Student: The target is a peroxiredoxin from Pseudomonadota: MPGVRGLTIVVASTDAERFGSACTLASAHAALGGRTRLYLHDAAVRVLTAEHRLLATAQELGVAVIACQTGLAAQGVALPAGTEGGGMVSLLADLGDDRLIVV

The starting design is a 92-residue minibinder: SKKEKKKLKLLYKLIVILLDPNEEELEELKDAFEEVMEKLDEYDGDDDKKKEIKKAAKKFAKKVKKYEKKNGAKGAADLAKIFKFVAKRAIS

How does it sit?

Tutor: On two helices. In binder helix 1, Lys7, Leu10, Leu11, Leu14, Ile17 and Leu18 cover target Ala31, Arg53, Leu54, Thr57, Glu60 and Leu61. In helix 4, Leu79, Ile82, Phe85 and Arg89 cover target Thr24, Ala28 and Leu32. Binder Lys7 and Arg89 hydrogen-bond to target backbone, while Lys13 and loop residue Lys74 form salt bridges with target Glu60 and Glu17, respectively. All structures and outcomes here are computed, not measured.

Student: Does Leu10Asp/Gly75Asn/Arg89Met increase binding, decrease it or leave it unchanged?

Tutor: Predicted binding decreases sharply, and no reliable pose emerges. Binder Leu10 lies against target Thr57, Glu60 and Leu61, where aspartate would plausibly be repelled by Glu60. Methionine also cannot make Arg89's side-chain hydrogen bonds.

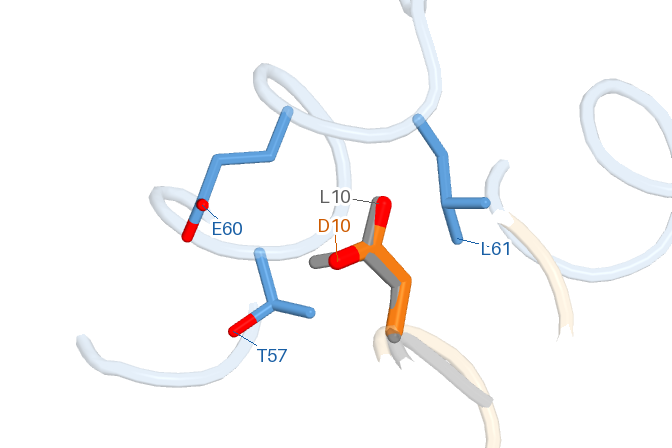
Leu10Asp overlaid on the parent's pose near target Thr57, Glu60 and Leu61, with the old side chain gray, the new orange and target residues blue. The close-ups each come from a single predicted structure, whose polar contacts are dashed; only those that persist from model to model count as bonds in the text.

Student: Is Leu10Asn/Phe85Tyr/Arg89Asn at least as good as the parent?

Tutor: No, it is predicted to fall far short. The pose shifts, with Asn10 against target Ala31 and Leu61. Binder positions 85 and 89 both let go of target Leu32, and Lys7 loses its contacts.

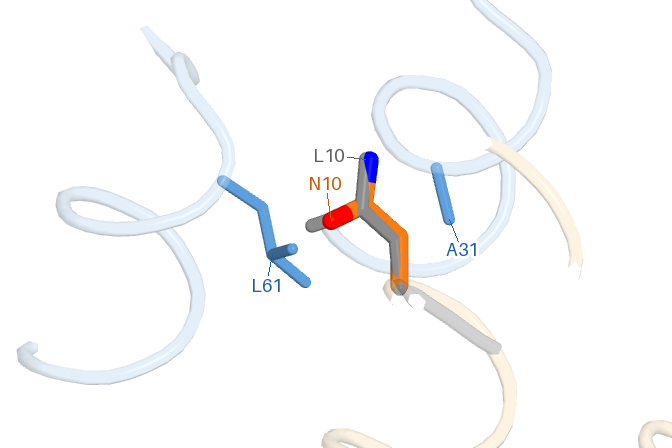
Leu10Asn near target Ala31 and Leu61, with the old binder overlaid on the new pose.

Student: Would Lys7Arg/Glu27Lys/Asn71Tyr/Ala80Gly hold the target more firmly?

Tutor: No, less firmly in the prediction. Arg7 still touches target Ala31 and Leu61 but lacks lysine's hydrogen bond. The other substitutions lie outside the interface, though Gly80 may loosen helix 4, whose Ile82 loses target Ala28.

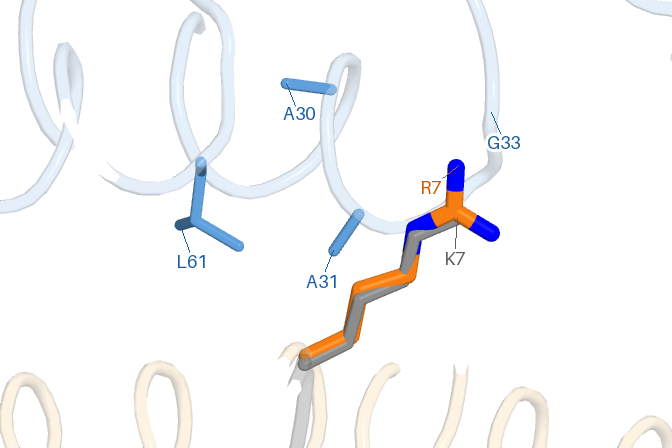
Lys7Arg near target Ala31 and Leu61.

Student: Is Lys5Leu/Lys6Arg/Lys7Arg/Leu79Ile worth pursuing?

Tutor: Yes, it is predicted to bind better and becomes the parent. Binder Arg6 gains a hydrogen bond to target Glu60's backbone, while Leu5 makes no lasting contact. Yet Arg7 again lacks its hydrogen bond, Ile79 keeps target Thr24 but loses Ala28, and binder Leu10 and Leu14 shed packing. The contacts explain the gain poorly.

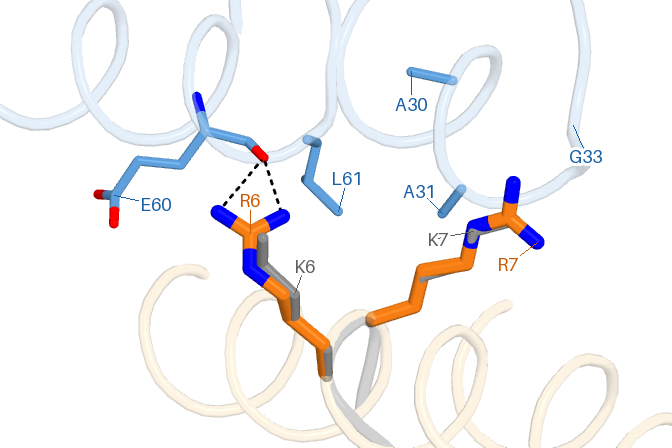
Lys7Arg and Lys6Arg near target Ala31, Glu60 and Leu61.

Student: Which way does binding move with Leu10Tyr/Leu11Val/Lys74Phe/Ile82Arg?

Tutor: Steeply downward, by prediction, with no trustworthy pose. Arg82 would bring charge to the nonpolar patch at target Ala28 and Leu32, and Phe74 cannot pair with target Glu17. Either could contribute.

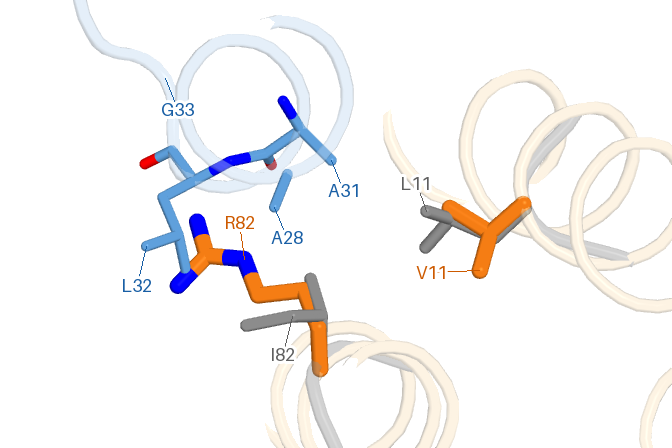
Ile82Arg and Leu11Val overlaid on the parent's pose near target Ala28, Ala31 and Leu32.

Student: How would you classify the effect of Leu14Ile/Gly75Asn/Lys84Ile?

Tutor: Predicted binding increases, making this the parent. Binder Leu14 only grazed the target, whereas Ile14 rests against Thr57. Asn75 brushes target Ser21 and Thr24, and Ile84 makes no lasting contact. Binder Leu10 regains Thr57, and Val86 reaches target Ala31. Isoleucine's branching may seat the helices better, but no substitution is isolated.

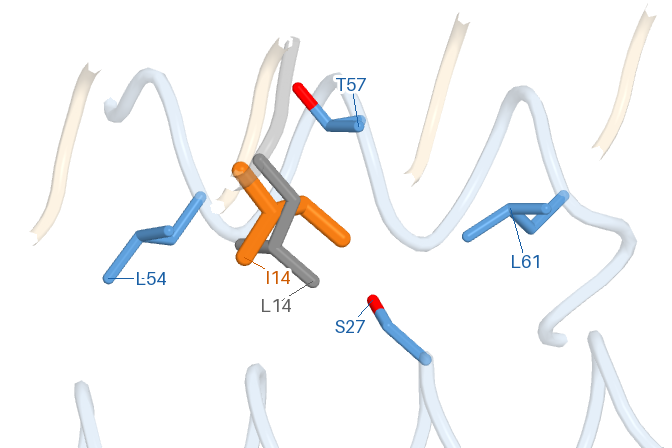
Leu14Ile near target Ser27, Leu54, Thr57 and Leu61.

Student: Does Arg6Tyr/Arg7Val/Ile14Leu/Arg89Trp meet that bar?

Tutor: No, it is predicted to miss widely. Trp89 gives up the hydrogen bonds to target Ala31 and Leu32 and moves to Met1 and Pro2. The shorter Val7 loses target Leu61. Leu14 keeps Thr57, but binder Leu10, Leu18 and Val86 lose packing.

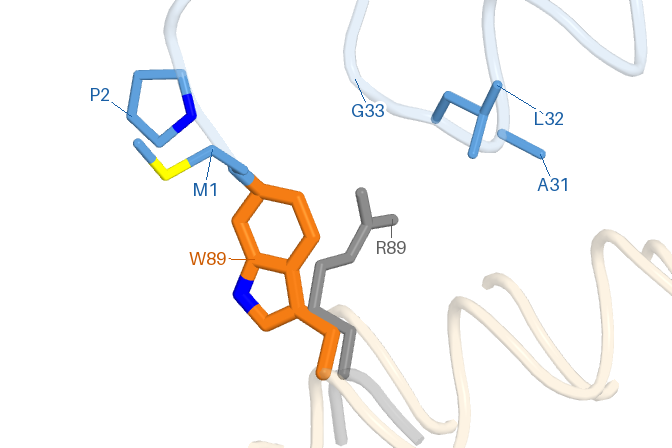
Arg89Trp near target Met1, Pro2, Ala31 and Leu32.

Student: Would Arg6Lys/Leu10Ala/Ile79Gln give a firmer hold?

Tutor: No, the modelled hold is weaker. Ala10 keeps target Leu61 but seems too small to reach Thr57 and Glu60. Gln79 trades packing on target Thr24 for a hydrogen bond to its backbone. Arg6 only skims Glu60 in this parent, so Lys6 has little contact to lose.

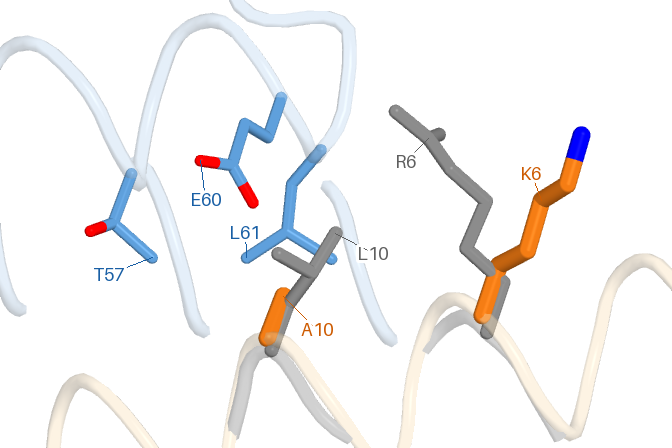
Leu10Ala and Arg6Lys near target Thr57, Glu60 and Leu61.

Student: Is Leu10Lys/Ile17Tyr/Val86Ile worth taking further?

Tutor: No, predicted binding is much worse, without a dependable pose. Lys10 might pair with target Glu60 but would put charge beside Leu61. Tyr17 and Ile86 add bulk where the parent already meets target Arg53, Leu54 and Ala31.

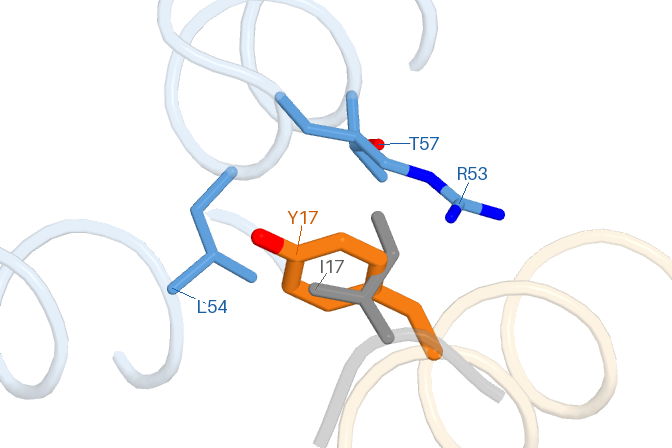
Ile17Tyr near target Arg53, Leu54 and Thr57.

Student: Where does Arg6Leu/Ile14Leu/Asn75Ile/Phe85Leu take binding?

Tutor: Far downward in the prediction. Leu14 only grazes target Thr57, and the smaller Leu85 hardly reaches Leu32. Binder Leu10, Leu18 and Val86 lose packing, as in the previous Ile14Leu mutant, suggesting that position 14 helps seat other residues.

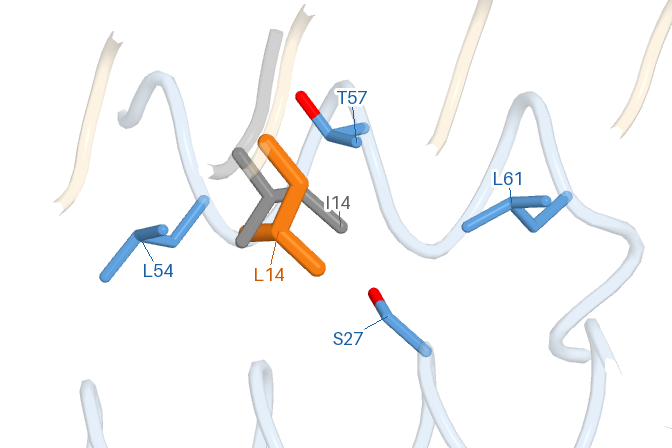
Ile14Leu near target Ser27, Leu54, Thr57 and Leu61.

Student: Is binding increased, decreased or unchanged with Lys3Glu/Asp20Gln/Glu25Asp?

Tutor: Essentially unchanged, by prediction, so the parent stays. None of these binder positions holds the target before or after, and all remain polar.

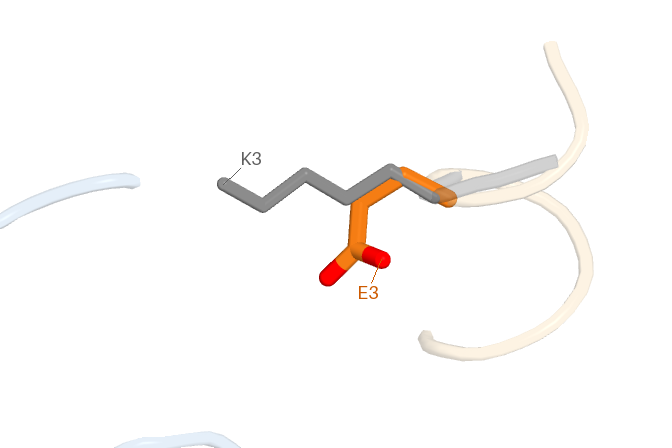
Lys3Glu, with no target residue close enough to draw.

Student: Does Leu11Met/Lys13Met/Ile14Leu/Ile17Met at least match the parent?

Tutor: No, it is predicted to fall well below, with no credible pose. Met13 cannot form the salt bridge with target Glu60, and flexible methionines at 11 and 17 may fit target Ala31, Arg53 and Leu54 less snugly.

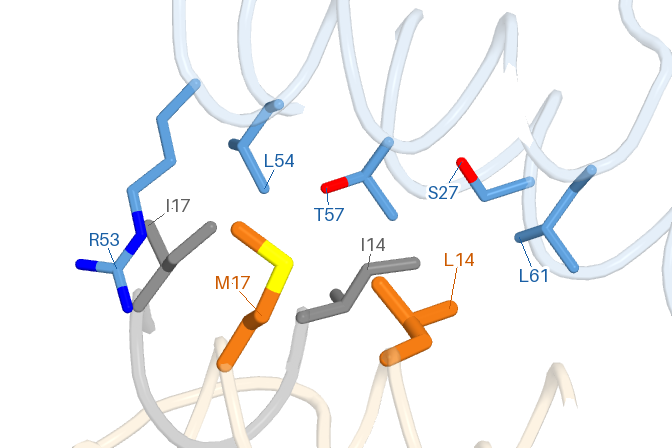
Ile14Leu and Ile17Met near target Arg53, Leu54 and Thr57.

Student: Would Leu10Asn/Ile17Trp/Arg89Leu grip more tightly?

Tutor: No, the predicted grip is far weaker and the pose unresolved. Asn10 would offer target Leu61 a polar partner, Trp17 may crowd Arg53 and Leu54, and leucine cannot replace Arg89's hydrogen bonds.

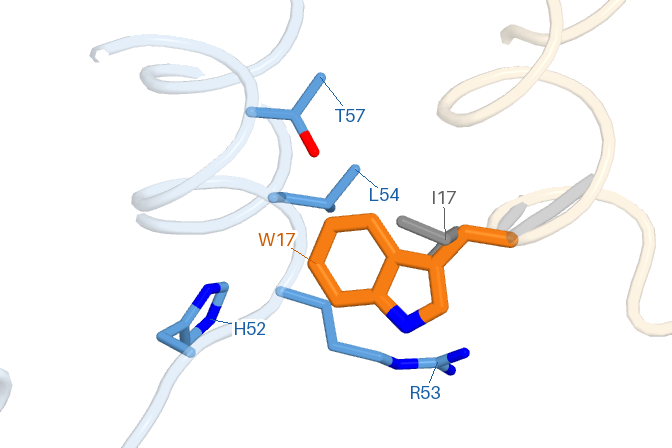
Ile17Trp overlaid on the parent's pose near target Arg53, Leu54 and Thr57.

Student: Does Arg6Gln/Leu11Ser/Val86Phe merit pursuing?

Tutor: No, it is expected to bind much worse, and no convincing pose appears. Binder Leu11 and Val86 both meet target Ala31. Serine would withdraw nonpolar cover from that small residue, while phenylalanine may be too large there.

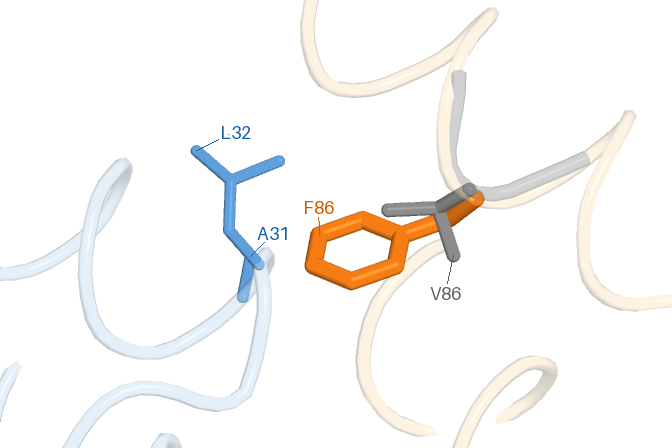
Val86Phe overlaid on the parent's pose near target Ala31 and Leu32.

Student: In which direction does Lys13Leu/Leu18Phe/Ile82Val/Phe85Leu move binding?

Tutor: Sharply downward, as modelled. Val82 and Leu85 keep their partners, and Phe18 even adds target Thr24. However, the salt bridges to target Glu60 and Glu17 vanish, along with binder Arg89's hydrogen bond to Ala31. Those polar losses may outweigh the packing.

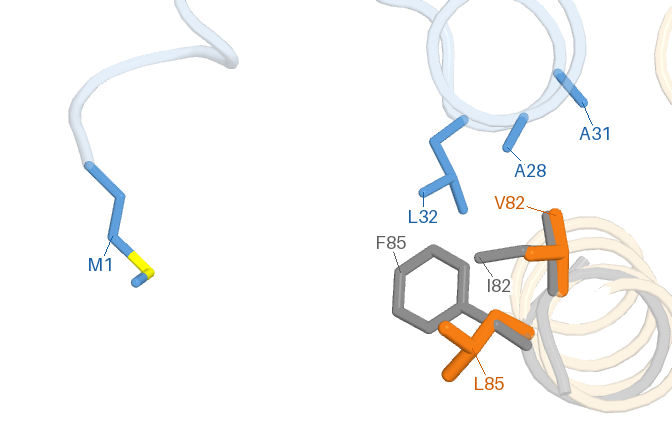
Ile82Val and Phe85Leu near target Ala28, Ala31 and Leu32.

Student: How do you class Arg7Asp/Lys74Arg/Phe85Gln/Arg89Gln?

Tutor: As a predicted decrease. Asp7 keeps target Leu61 but loses Ala31, and Arg74, though still positive, loses the salt bridge to Glu17. Gln85 still touches target Leu32, while Gln89 seems too short for arginine's hydrogen bonds.

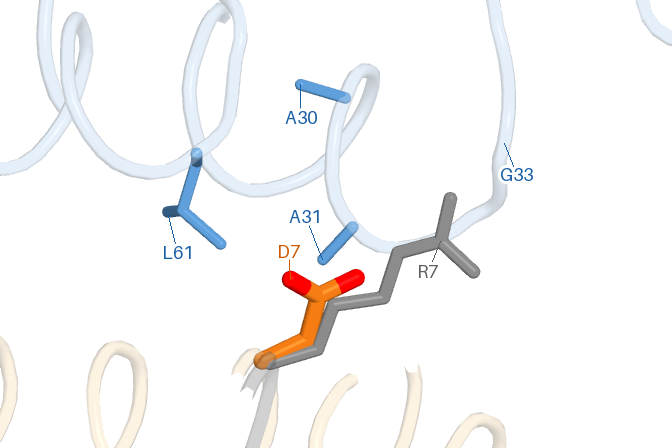
Arg7Asp near target Ala31 and Leu61.

Student: Does Leu10Phe/Ile79Val/Arg89Met reach the parent's level?

Tutor: No, it is predicted to lag far behind, with no settled pose. Phe10 stays nonpolar, but its ring may fit poorly among target Thr57, Glu60 and Leu61. Val79 offers Thr24 less surface, and Arg89's loss further clouds the cause.

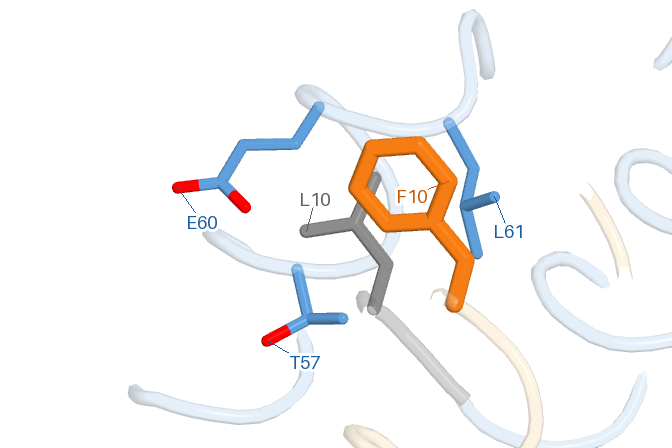
Leu10Phe near target Thr57, Glu60 and Leu61.

Student: Would Arg6Lys/Leu18Asn/Ile82Val/Arg89Met hold on more firmly?

Tutor: No, much less firmly in the prediction. Polar Asn18 only brushes target Leu54, where leucine packed, and Met89 leaves Ala31 and Leu32 for target Met1. Lys6 and Val82 keep their contacts, making them less likely causes.

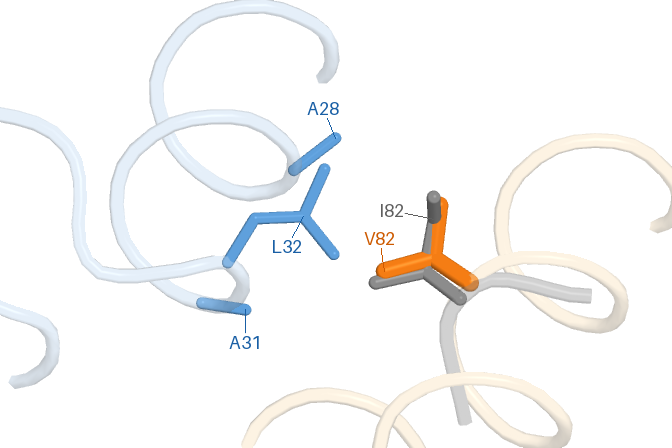
Ile82Val near target Ala28, Ala31 and Leu32.

Student: Which design is best overall?

Tutor: The one carrying Lys5Leu/Lys6Arg/Lys7Arg/Leu79Ile and Leu14Ile/Gly75Asn/Lys84Ile. It is predicted to bind better than the start, with a confidently modelled interface: SKKELRRLKLLYKIIVILLDPNEEELEELKDAFEEVMEKLDEYDGDDDKKKEIKKAAKKFAKKVKKYEKKNGAKNAADIAKIFIFVAKRAIS

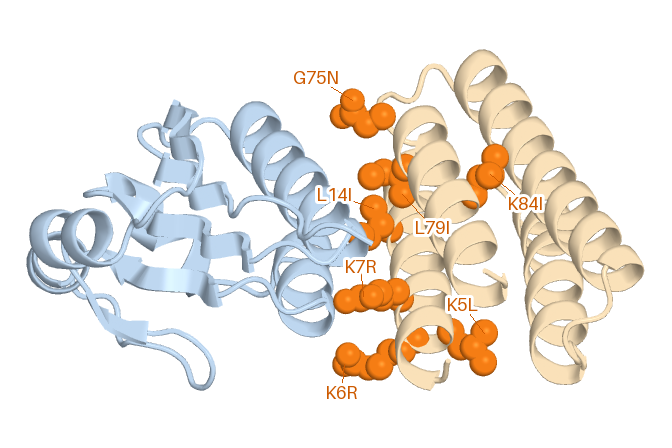
The final complex, with the target pale blue, the binder pale orange and side chains that differ from the start as orange spheres.

Student: What does this target want from a binder?

Tutor: Substitutions came in groups, so each preference is an inference. The predictions favor medium-sized aliphatic side chains along binder helix 1: Leu10 against target Thr57, Glu60 and Leu61, Leu11 against Ala31, Ile14 against Thr57, Ile17 against Arg53 and Leu54, and Leu18 against Leu54. On helix 4, they favor Ile79, Ile82, Phe85 and Val86 covering target Thr24, Ala28, Ala31 and Leu32.

Around this core they favor long, positive side chains: Lys13 for target Glu60, Lys74 for Glu17, Arg7 lying against Ala31 and Leu61, and Arg89 bonding to the backbone of Ala31 and Leu32. Every mutant replacing Leu10 or Arg89 fares worse. The predictions argue against charged or small polar groups in the core, added bulk at 10, 17 or 86, and losing the salt bridges, while binder positions 3, 20 and 25 appear to tolerate polar swaps.